# Redesigning a nanobody against a deazaflavin-dependent oxidoreductase

Our target is a nitroreductase family deazaflavin-dependent oxidoreductase from Actinomycetes.

Target sequence: MPTVPSDEEFRTYNEGVIREFRANRGTVSRPPFPILLLTTTGARTGRRATVPLGFGVDDEGRVFVVASKAGSPTHPAWFHNLRADPVVTVELGAGSYRARAVVTTGEERDRLYRLVSDGTSAYEQNTDRKFPVIVLEGVPAPA

Starting nanobody, numbered sequentially along the chain: DVQLQASGGGSVQAGGSLRLSCVASQNISRFLAMGWYRQVPGSQRERVALILFDIILYAGSVEGRFTISRDNAKNSIYLQMNNLKPEDSAVYYCRAQDYTPYWGQGTQVTVSS

Modelled complex:
Amino acid sequence: MPTVPSDEEFRTYNEGVIREFRANRGTVSRPPFPILLLTTTGARTGRRATVPLGFGVDDEGRVFVVASKAGSPTHPAWFHNLRADPVVTVELGAGSYRARAVVTTGEERDRLYRLVSDGTSAYEQNTDRKFPVIVLEGVPAPA
Amino acid sequence: DVQLQASGGGSVQAGGSLRLSCVASQNISRFLAMGWYRQVPGSQRERVALILFDIILYAGSVEGRFTISRDNAKNSIYLQMNNLKPEDSAVYYCRAQDYTPYWGQGTQVTVSS
Repeated sequence: MPTVPSDEEFRTYNEGVIREFRANRGTVSRPPFPILLLTTTGARTGRRATVPLGFGVDDEGRVFVVASKAGSPTHPAWFHNLRADPVVTVELGAGSYRARAVVTTGEERDRLYRLVSDGTSAYEQNTDRKFPVIVLEGVPAPA
Repeated sequence: DVQLQASGGGSVQAGGSLRLSCVASQNISRFLAMGWYRQVPGSQRERVALILFDIILYAGSVEGRFTISRDNAKNSIYLQMNNLKPEDSAVYYCRAQDYTPYWGQGTQVTVSS
């Protein structure tokens, strides 16, 4: 069995996770850890795209995500989207908020990454590239 | 204009329990997150427990011993601290966040060995 699903298998899996998330106040059976839904605006298409992601929370209560695409040499599409339009929507639990995506650099990126990595999931130790770490800072809805 | 009033700190021997309370001046359902942080002199504040919408997160050092809870009718959150250790001694702060963070005043917890 291939270890890397096709694009259609990824899409179908994600659609199932999203449906379960919304039906169950943010609780899903897979993956076995808490997730959020991130909705970005397609950089080329202008269309909204929603993906389920694991997340971290720093000492100040800021929610962040890691663009780790399982060892791919390229960043995930949602990362490119938020670079083009940093205003995104975050769904967590039964709630939702608008956020500005802030890409962290340097020591801050490294510190945040260490909050969510461990010896068994220290994926960067096996690659030459550091993954982007993005803080999702809540912003008010437009007037 | 959000006021957070923390209480319930005190001195206790190791192995003891305390319950902290934090009452908000506004309906707590408006906040994206509420939680408890602690600080010892000379260190940065560290998160102890957080309610983020319906998700609860604990620092690894307190998991299994501390329980955060929320009572929307009383505009309050609580921290039940069991099996306290000297390392838990700190000033404890409650925090609420919508798009801006709000902090309560601290309440001292002192755990003697």

Nothing here is measured: every structure and every effect on binding is a model's prediction.

## L32E, F53A, D54G and R95Y

The starting design is our first reference. Its L32 rests against target Y97, and F53 covers target L92, G95 and Y97. D54 forms a salt bridge with target R25, and R95 hydrogen-bonds to the backbone of target E60.

In complex with the target, this variant is predicted to have reduced affinity, so we keep the reference. The model cannot place it reliably. Lost hydrophobic contact is a plausible cause, but we cannot blame any one substitution.

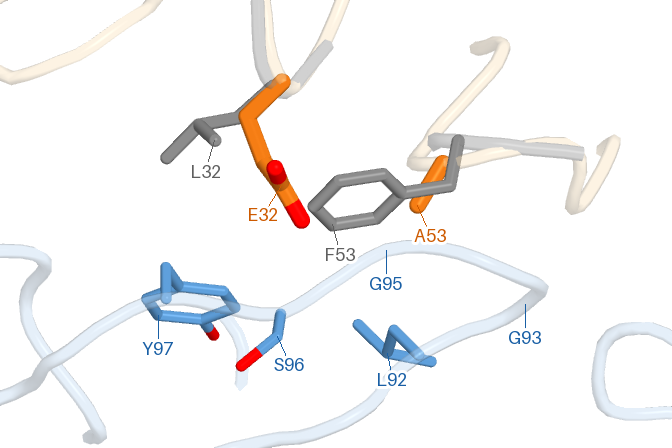
F53A and L32E are overlaid on the reference pose, with old side chains gray, new ones orange, and target residues, including L92 and Y97, blue. These views use one predicted model apiece and draw its polar contacts as dashes; the discussion ignores those that don't recur across predictions.

## Q97R

Binder Q97, in CDR3, only grazes target E60 and G61. The thing to know about Q97R is that it strengthens the predicted interaction, and it becomes our reference.

Arginine hydrogen-bonds to the backbone of target G61, although binder R47 stops leaning on target V57. The longer side chain probably brings a donor within reach of that backbone.

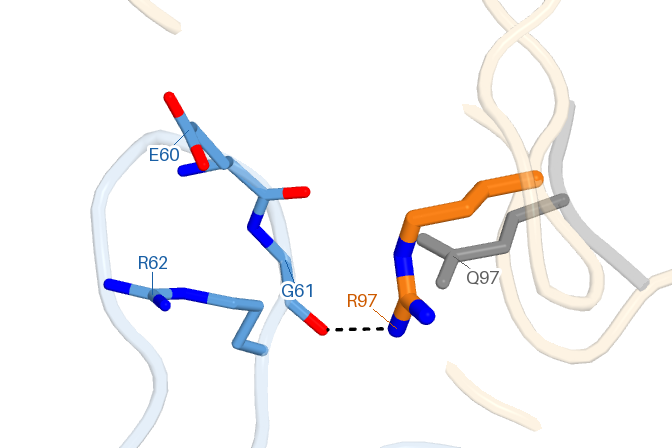
Q97R appears beside target E60, G61 and R62.

## L52F, F53L, D54F and R97Y

Binder L52 touches target V63 and L92, beside the patch under F53. D54 bonds to target R25 and the A94 backbone, and R97 to the backbone of target G61.

A note on this set: predicted binding goes down sharply. No dependable pose emerges, so we can only suspect that the reshaped CDR2 fits poorly.

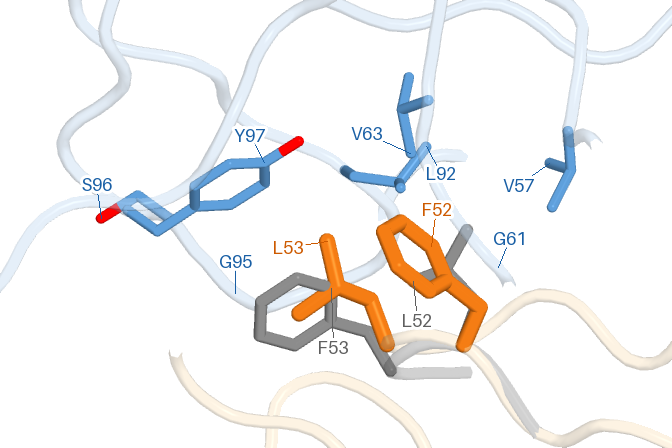
L52F and F53L are laid onto the reference pose near target V63, L92 and Y97.

## L52Q, L57G, R97Y and Y99F

Binder L52 and L57 sit on nonpolar target residues, the first on V63 and L92, the second on V57. R97 bonds to target G61, and Y99 touches target P140.

For the complex, these substitutions are modelled as strongly affinity-reducing. The pose is uncertain, but removing both leucines plausibly leaves a hydrophobic patch poorly covered.

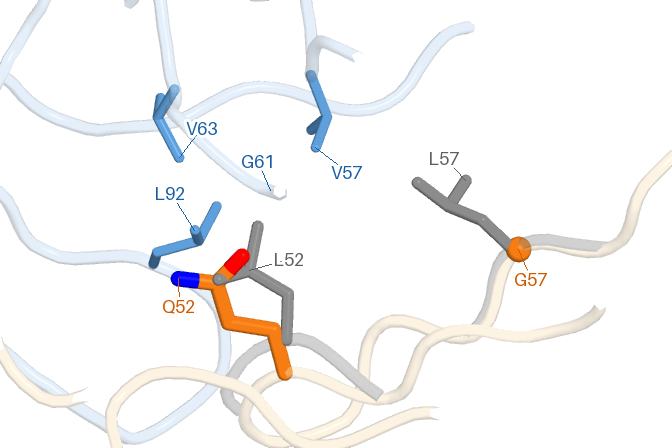
L52Q and L57G are superimposed on the reference pose beside target V57, V63 and L92.

## L32I

Now we move a methyl branch on binder L32, which touches target Y97. What to know about L32I is that it leaves the predicted interaction about the same, so the reference stands.

Isoleucine meets the same ring, suggesting that either shape serves. Elsewhere, binder I55 and R95 lose their packing against target L92 and E60, respectively.

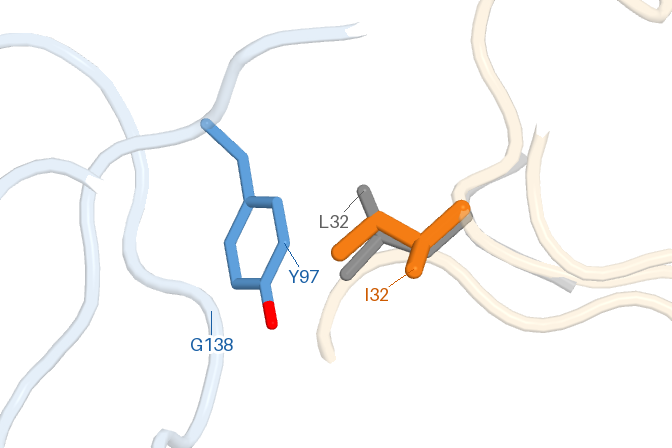
L32I is shown with target Y97 and G138.

## L32Y, L50Q, L52F and R95E

Binder L32 touches target Y97, L50 skims target V57 and G61, L52 meets target V63 and L92, and R95 holds target E60. Our note on this combination: computed binding goes down.

Y32 now also reaches target G138, and F52 target V57. But E95 has no lasting partner, and binder Y37 and R47 lose backbone hydrogen bonds to target D59 and D58. A carboxylate may be unwelcome beside this acidic stretch, though the variant doesn't isolate it.

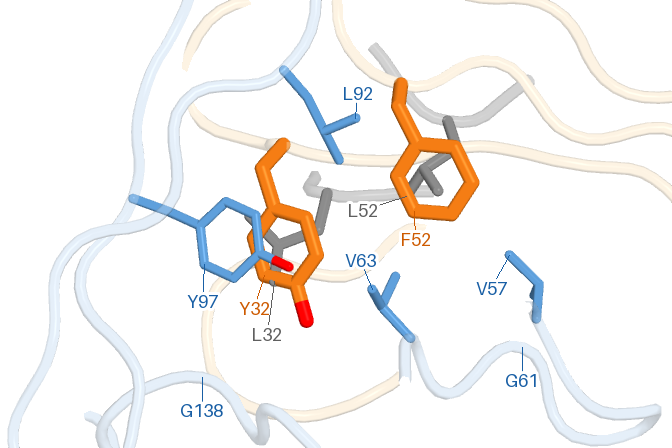
L52F and L32Y appear among target V57, V63, L92, Y97 and G138.

## L32I, D54N, Y99H and P101S

Binder L32 lies against target Y97, D54 bonds to target R25 and A94, and Y99 rests on target P140. P101 has no consistent partner.

For the binder in complex with the target, this variant is predicted to enhance affinity, and we carry all four substitutions forward. I32 keeps its contact, H99 adds target V139, and S101 stays free. N54 trades the salt bridge for a hydrogen bond to the backbone of target R25, keeps the bond to A94, and settles against G93 and A94. A neutral amide may suit these backbone groups better than a charge, but the credit belongs to the set.

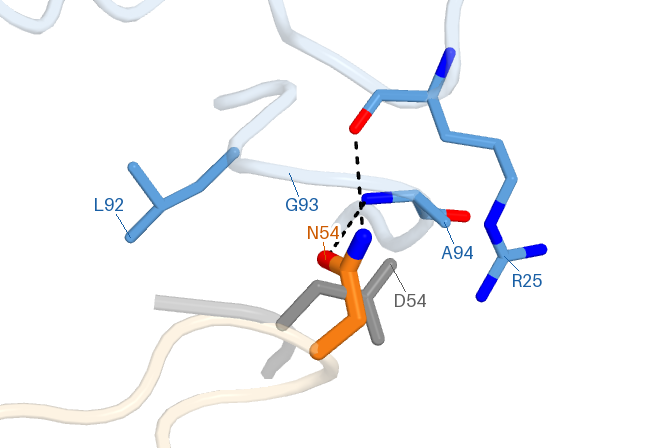
D54N is drawn with target R25, L92, G93 and A94.

## I32L, L52V, I55L and H99Y

Binder I32 touches target Y97, and H99 touches target V139 and P140. L52 and I55 share target L92, also reaching V63 and G93, respectively.

The thing to know here is that the modelled interaction weakens greatly. L32 keeps its partner and L55 swaps target G93 for F55, while V52 loses target V63 and Y99 loses target V139. Binder R47 also gives up its backbone bonds to target V57 and D58. These losses probably add up.

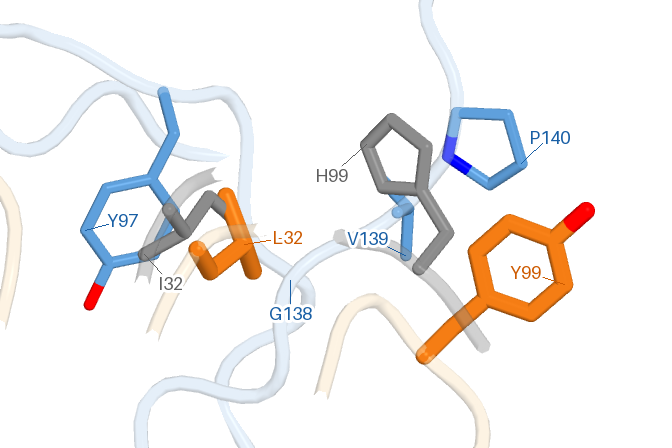
H99Y and I32L are shown near target Y97, V139 and P140.

## L52F

Next we enlarge only binder L52, which sits on target V63 and L92. A note on L52F: predicted binding goes down.

Phenylalanine keeps those partners, but binder R47 loses its bond to target V57, and I55 comes off target L92. The ring seems to fit at its neighbors' expense.

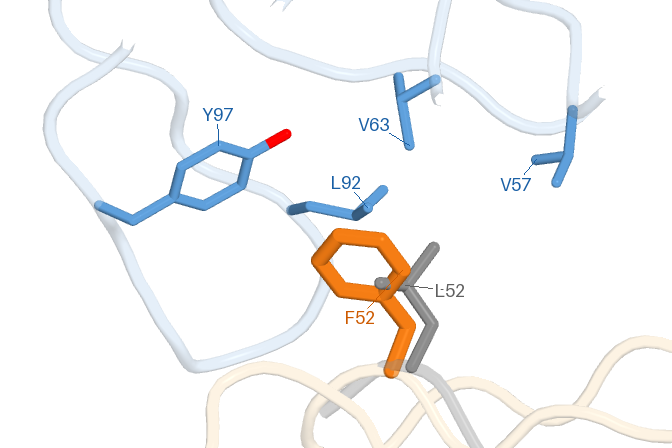
L52F appears with target V57, V63, L92 and Y97.

## F53L, N54G, I55H and L57I

Binder F53, N54 and I55 together cover the target from L92 to Y97, with N54 also bonding to target R25. L57 touches target V57.

In the complex, this is expected to be a strongly affinity-reducing change. We get no trustworthy pose, perhaps because so much of CDR2's contact surface changes at once.

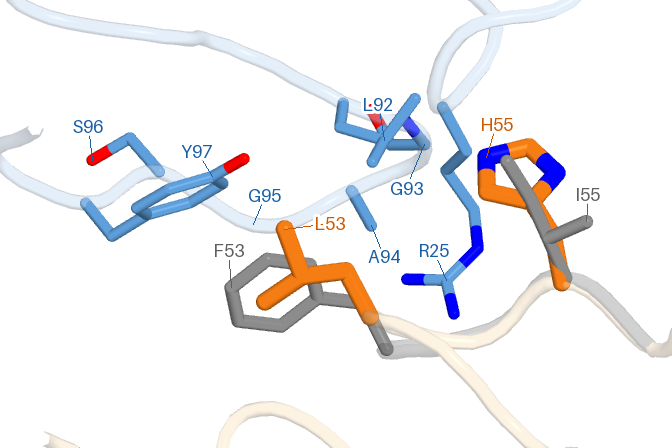
F53L and I55H are overlaid on the reference pose near target L92, G93 and Y97.

## I32L, F53H, I55S and H99L

Binder I32 and F53 share target Y97, F53 and I55 share target L92, and H99 meets target V139 and P140.

What to know about this variant is that it greatly weakens the predicted interaction. Its placement is unresolved, but polar residues at 53 and 55 are probably poor partners for target L92.

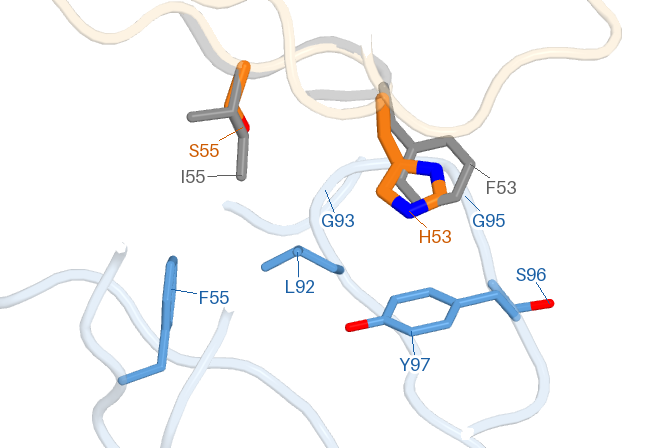
F53H and I55S are laid onto the reference pose beside target F55, L92 and Y97.

## N54Y

Binder N54 nestles against target G93 and A94, bonding to the backbone of target R25 and A94. Our note on N54Y: computed binding falls steeply.

This substitution alone leaves the model without a reliable pose. A bulky ring probably cannot reproduce the amide's close fit.

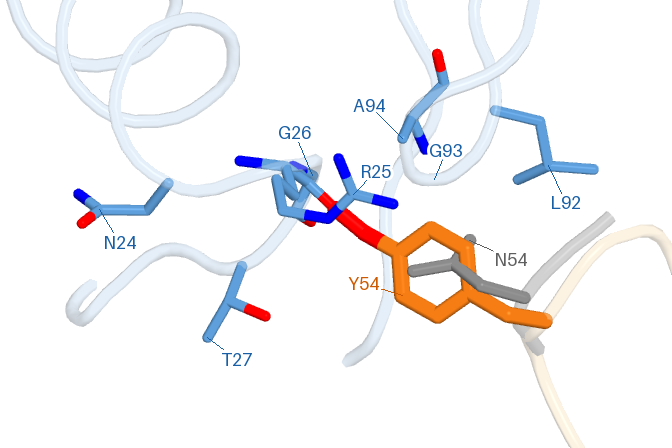
N54Y is shown near target R25, G93 and A94.

## I32Y, L52P, N54H and L57I

Binder I32 contacts target Y97, L52 contacts target V63 and L92, and L57 contacts target V57. N54 bonds to target R25 and A94.

For the complex, the prediction is a large reduction in affinity. With no credible pose, we can only infer that proline may distort CDR2 and histidine may crowd the asparagine's site.

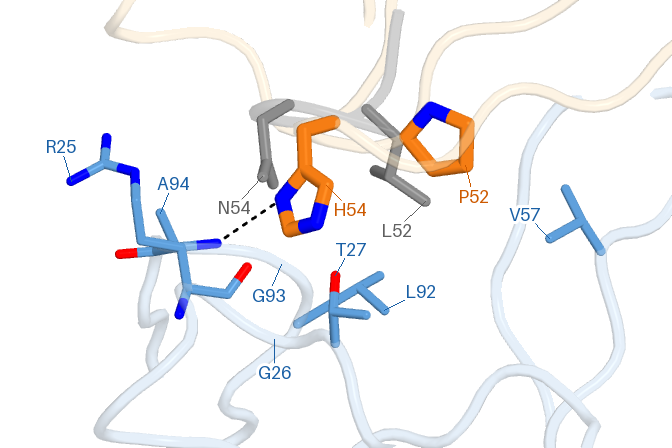
N54H and L52P appear with target R25, V57, L92 and A94.

## S29D, A33S, I56L and R97Y

Binder S29, A33 and I56 make no persistent contact with the target, while R97 bonds to the backbone of target G61.

The thing to know about this set is that it strengthens the modelled interaction, so it becomes the reference. The binder's new Y97 hydrogen-bonds to the backbone of target G138 instead, and the other three positions remain unengaged. That bond may explain the gain, though indirect effects are possible. The earlier losing variants containing R97Y probably suffer from their other substitutions.

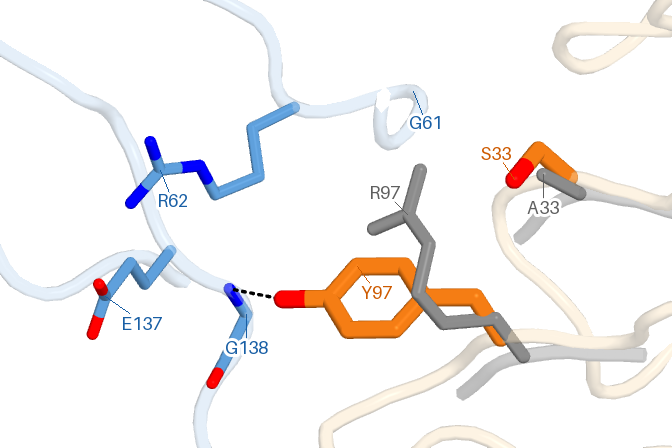
R97Y and A33S are drawn with target G61, R62, E137 and G138.

## R95P

Binder R95 hydrogen-bonds to the backbone of target E60. A note on R95P: predicted binding stays about level, and we keep arginine.

Proline finds no regular partner, and binder R47, L52 and F53 shed some contact. Meanwhile, binder S33 and Y37 gain backbone bonds to target G61 and D58, and L50 meets target V57, which may compensate.

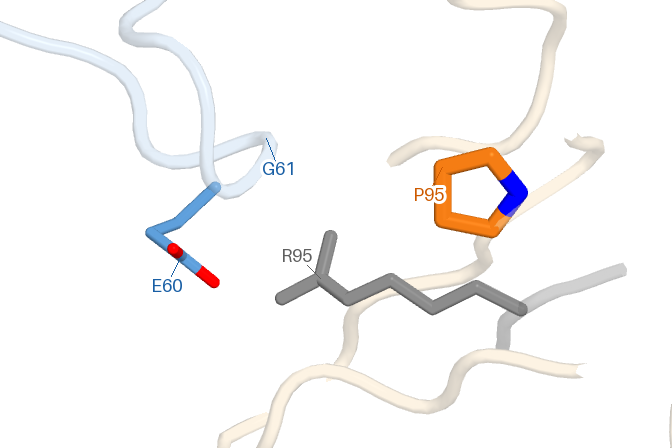
R95P is shown beside target E60 and G61.

## I32L, N54D, Y97G and H99Y

Binder I32 touches target Y97, and N54 fits against target R25, G93 and A94. The binder's own Y97 bonds to target G138, while H99 lies along target G138 to P140.

In complex with the target, this variant is predicted to have far lower affinity. L32 keeps its contact, and D54 restores the salt bridge but loses the close packing. G97 holds nothing, Y99 retains only target P140, and F53 loses target S96. The salt bridge apparently cannot repay those losses.

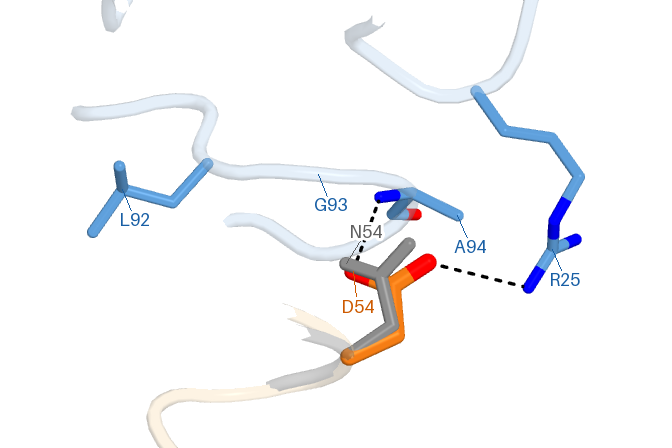
N54D appears with target R25, L92, G93 and A94.

## S29D, L32I, A33S, D54N, I56L, Q97Y, Y99H and P101S

These carried substitutions give our best design, predicted to bind far better than the start, with a confidently modelled interface.

Final sequence: DVQLQASGGGSVQAGGSLRLSCVASQNIDRFISMGWYRQVPGSQRERVALILFNILLYAGSVEGRFTISRDNAKNSIYLQMNNLKPEDSAVYYCRAYDHTSYWGQGTQVTVSS

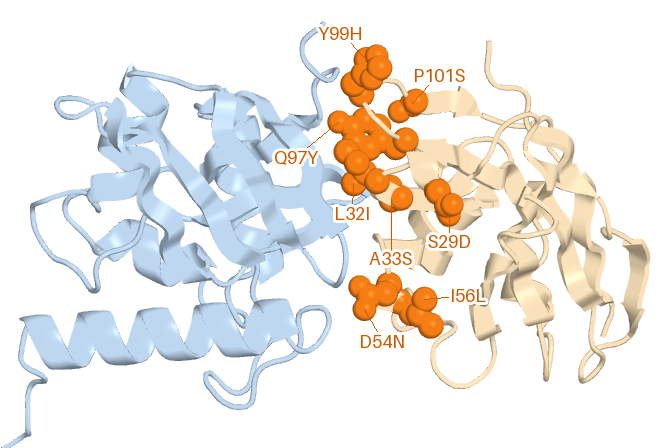
The whole complex shows the target in pale blue and the binder in pale orange, with side chains that differ from the start as orange spheres.

So what does this target want? The predictions favor a hydrophobic CDR2, with binder L52, F53, I55 and L57 covering target V57, V63, L92 and Y97, helped by isoleucine or leucine at 32 in CDR1.

Around that patch, they favor hydrogen bonds to the target's backbone: binder N54 to R25 and A94, binder Y97 to G138, and framework residues Y37 and R47 to the stretch from V57 to E60. Histidine at binder 99 fits along target G138 to P140, though its benefit, like those of N54 and Y97, appears only in combination. Binder R95 looks replaceable.

The predictions argue against aromatic bulk at binder 52 or 54. Less certainly, they also discourage shrinking CDR2's hydrophobic residues, making them polar, or removing the side chain at binder 97.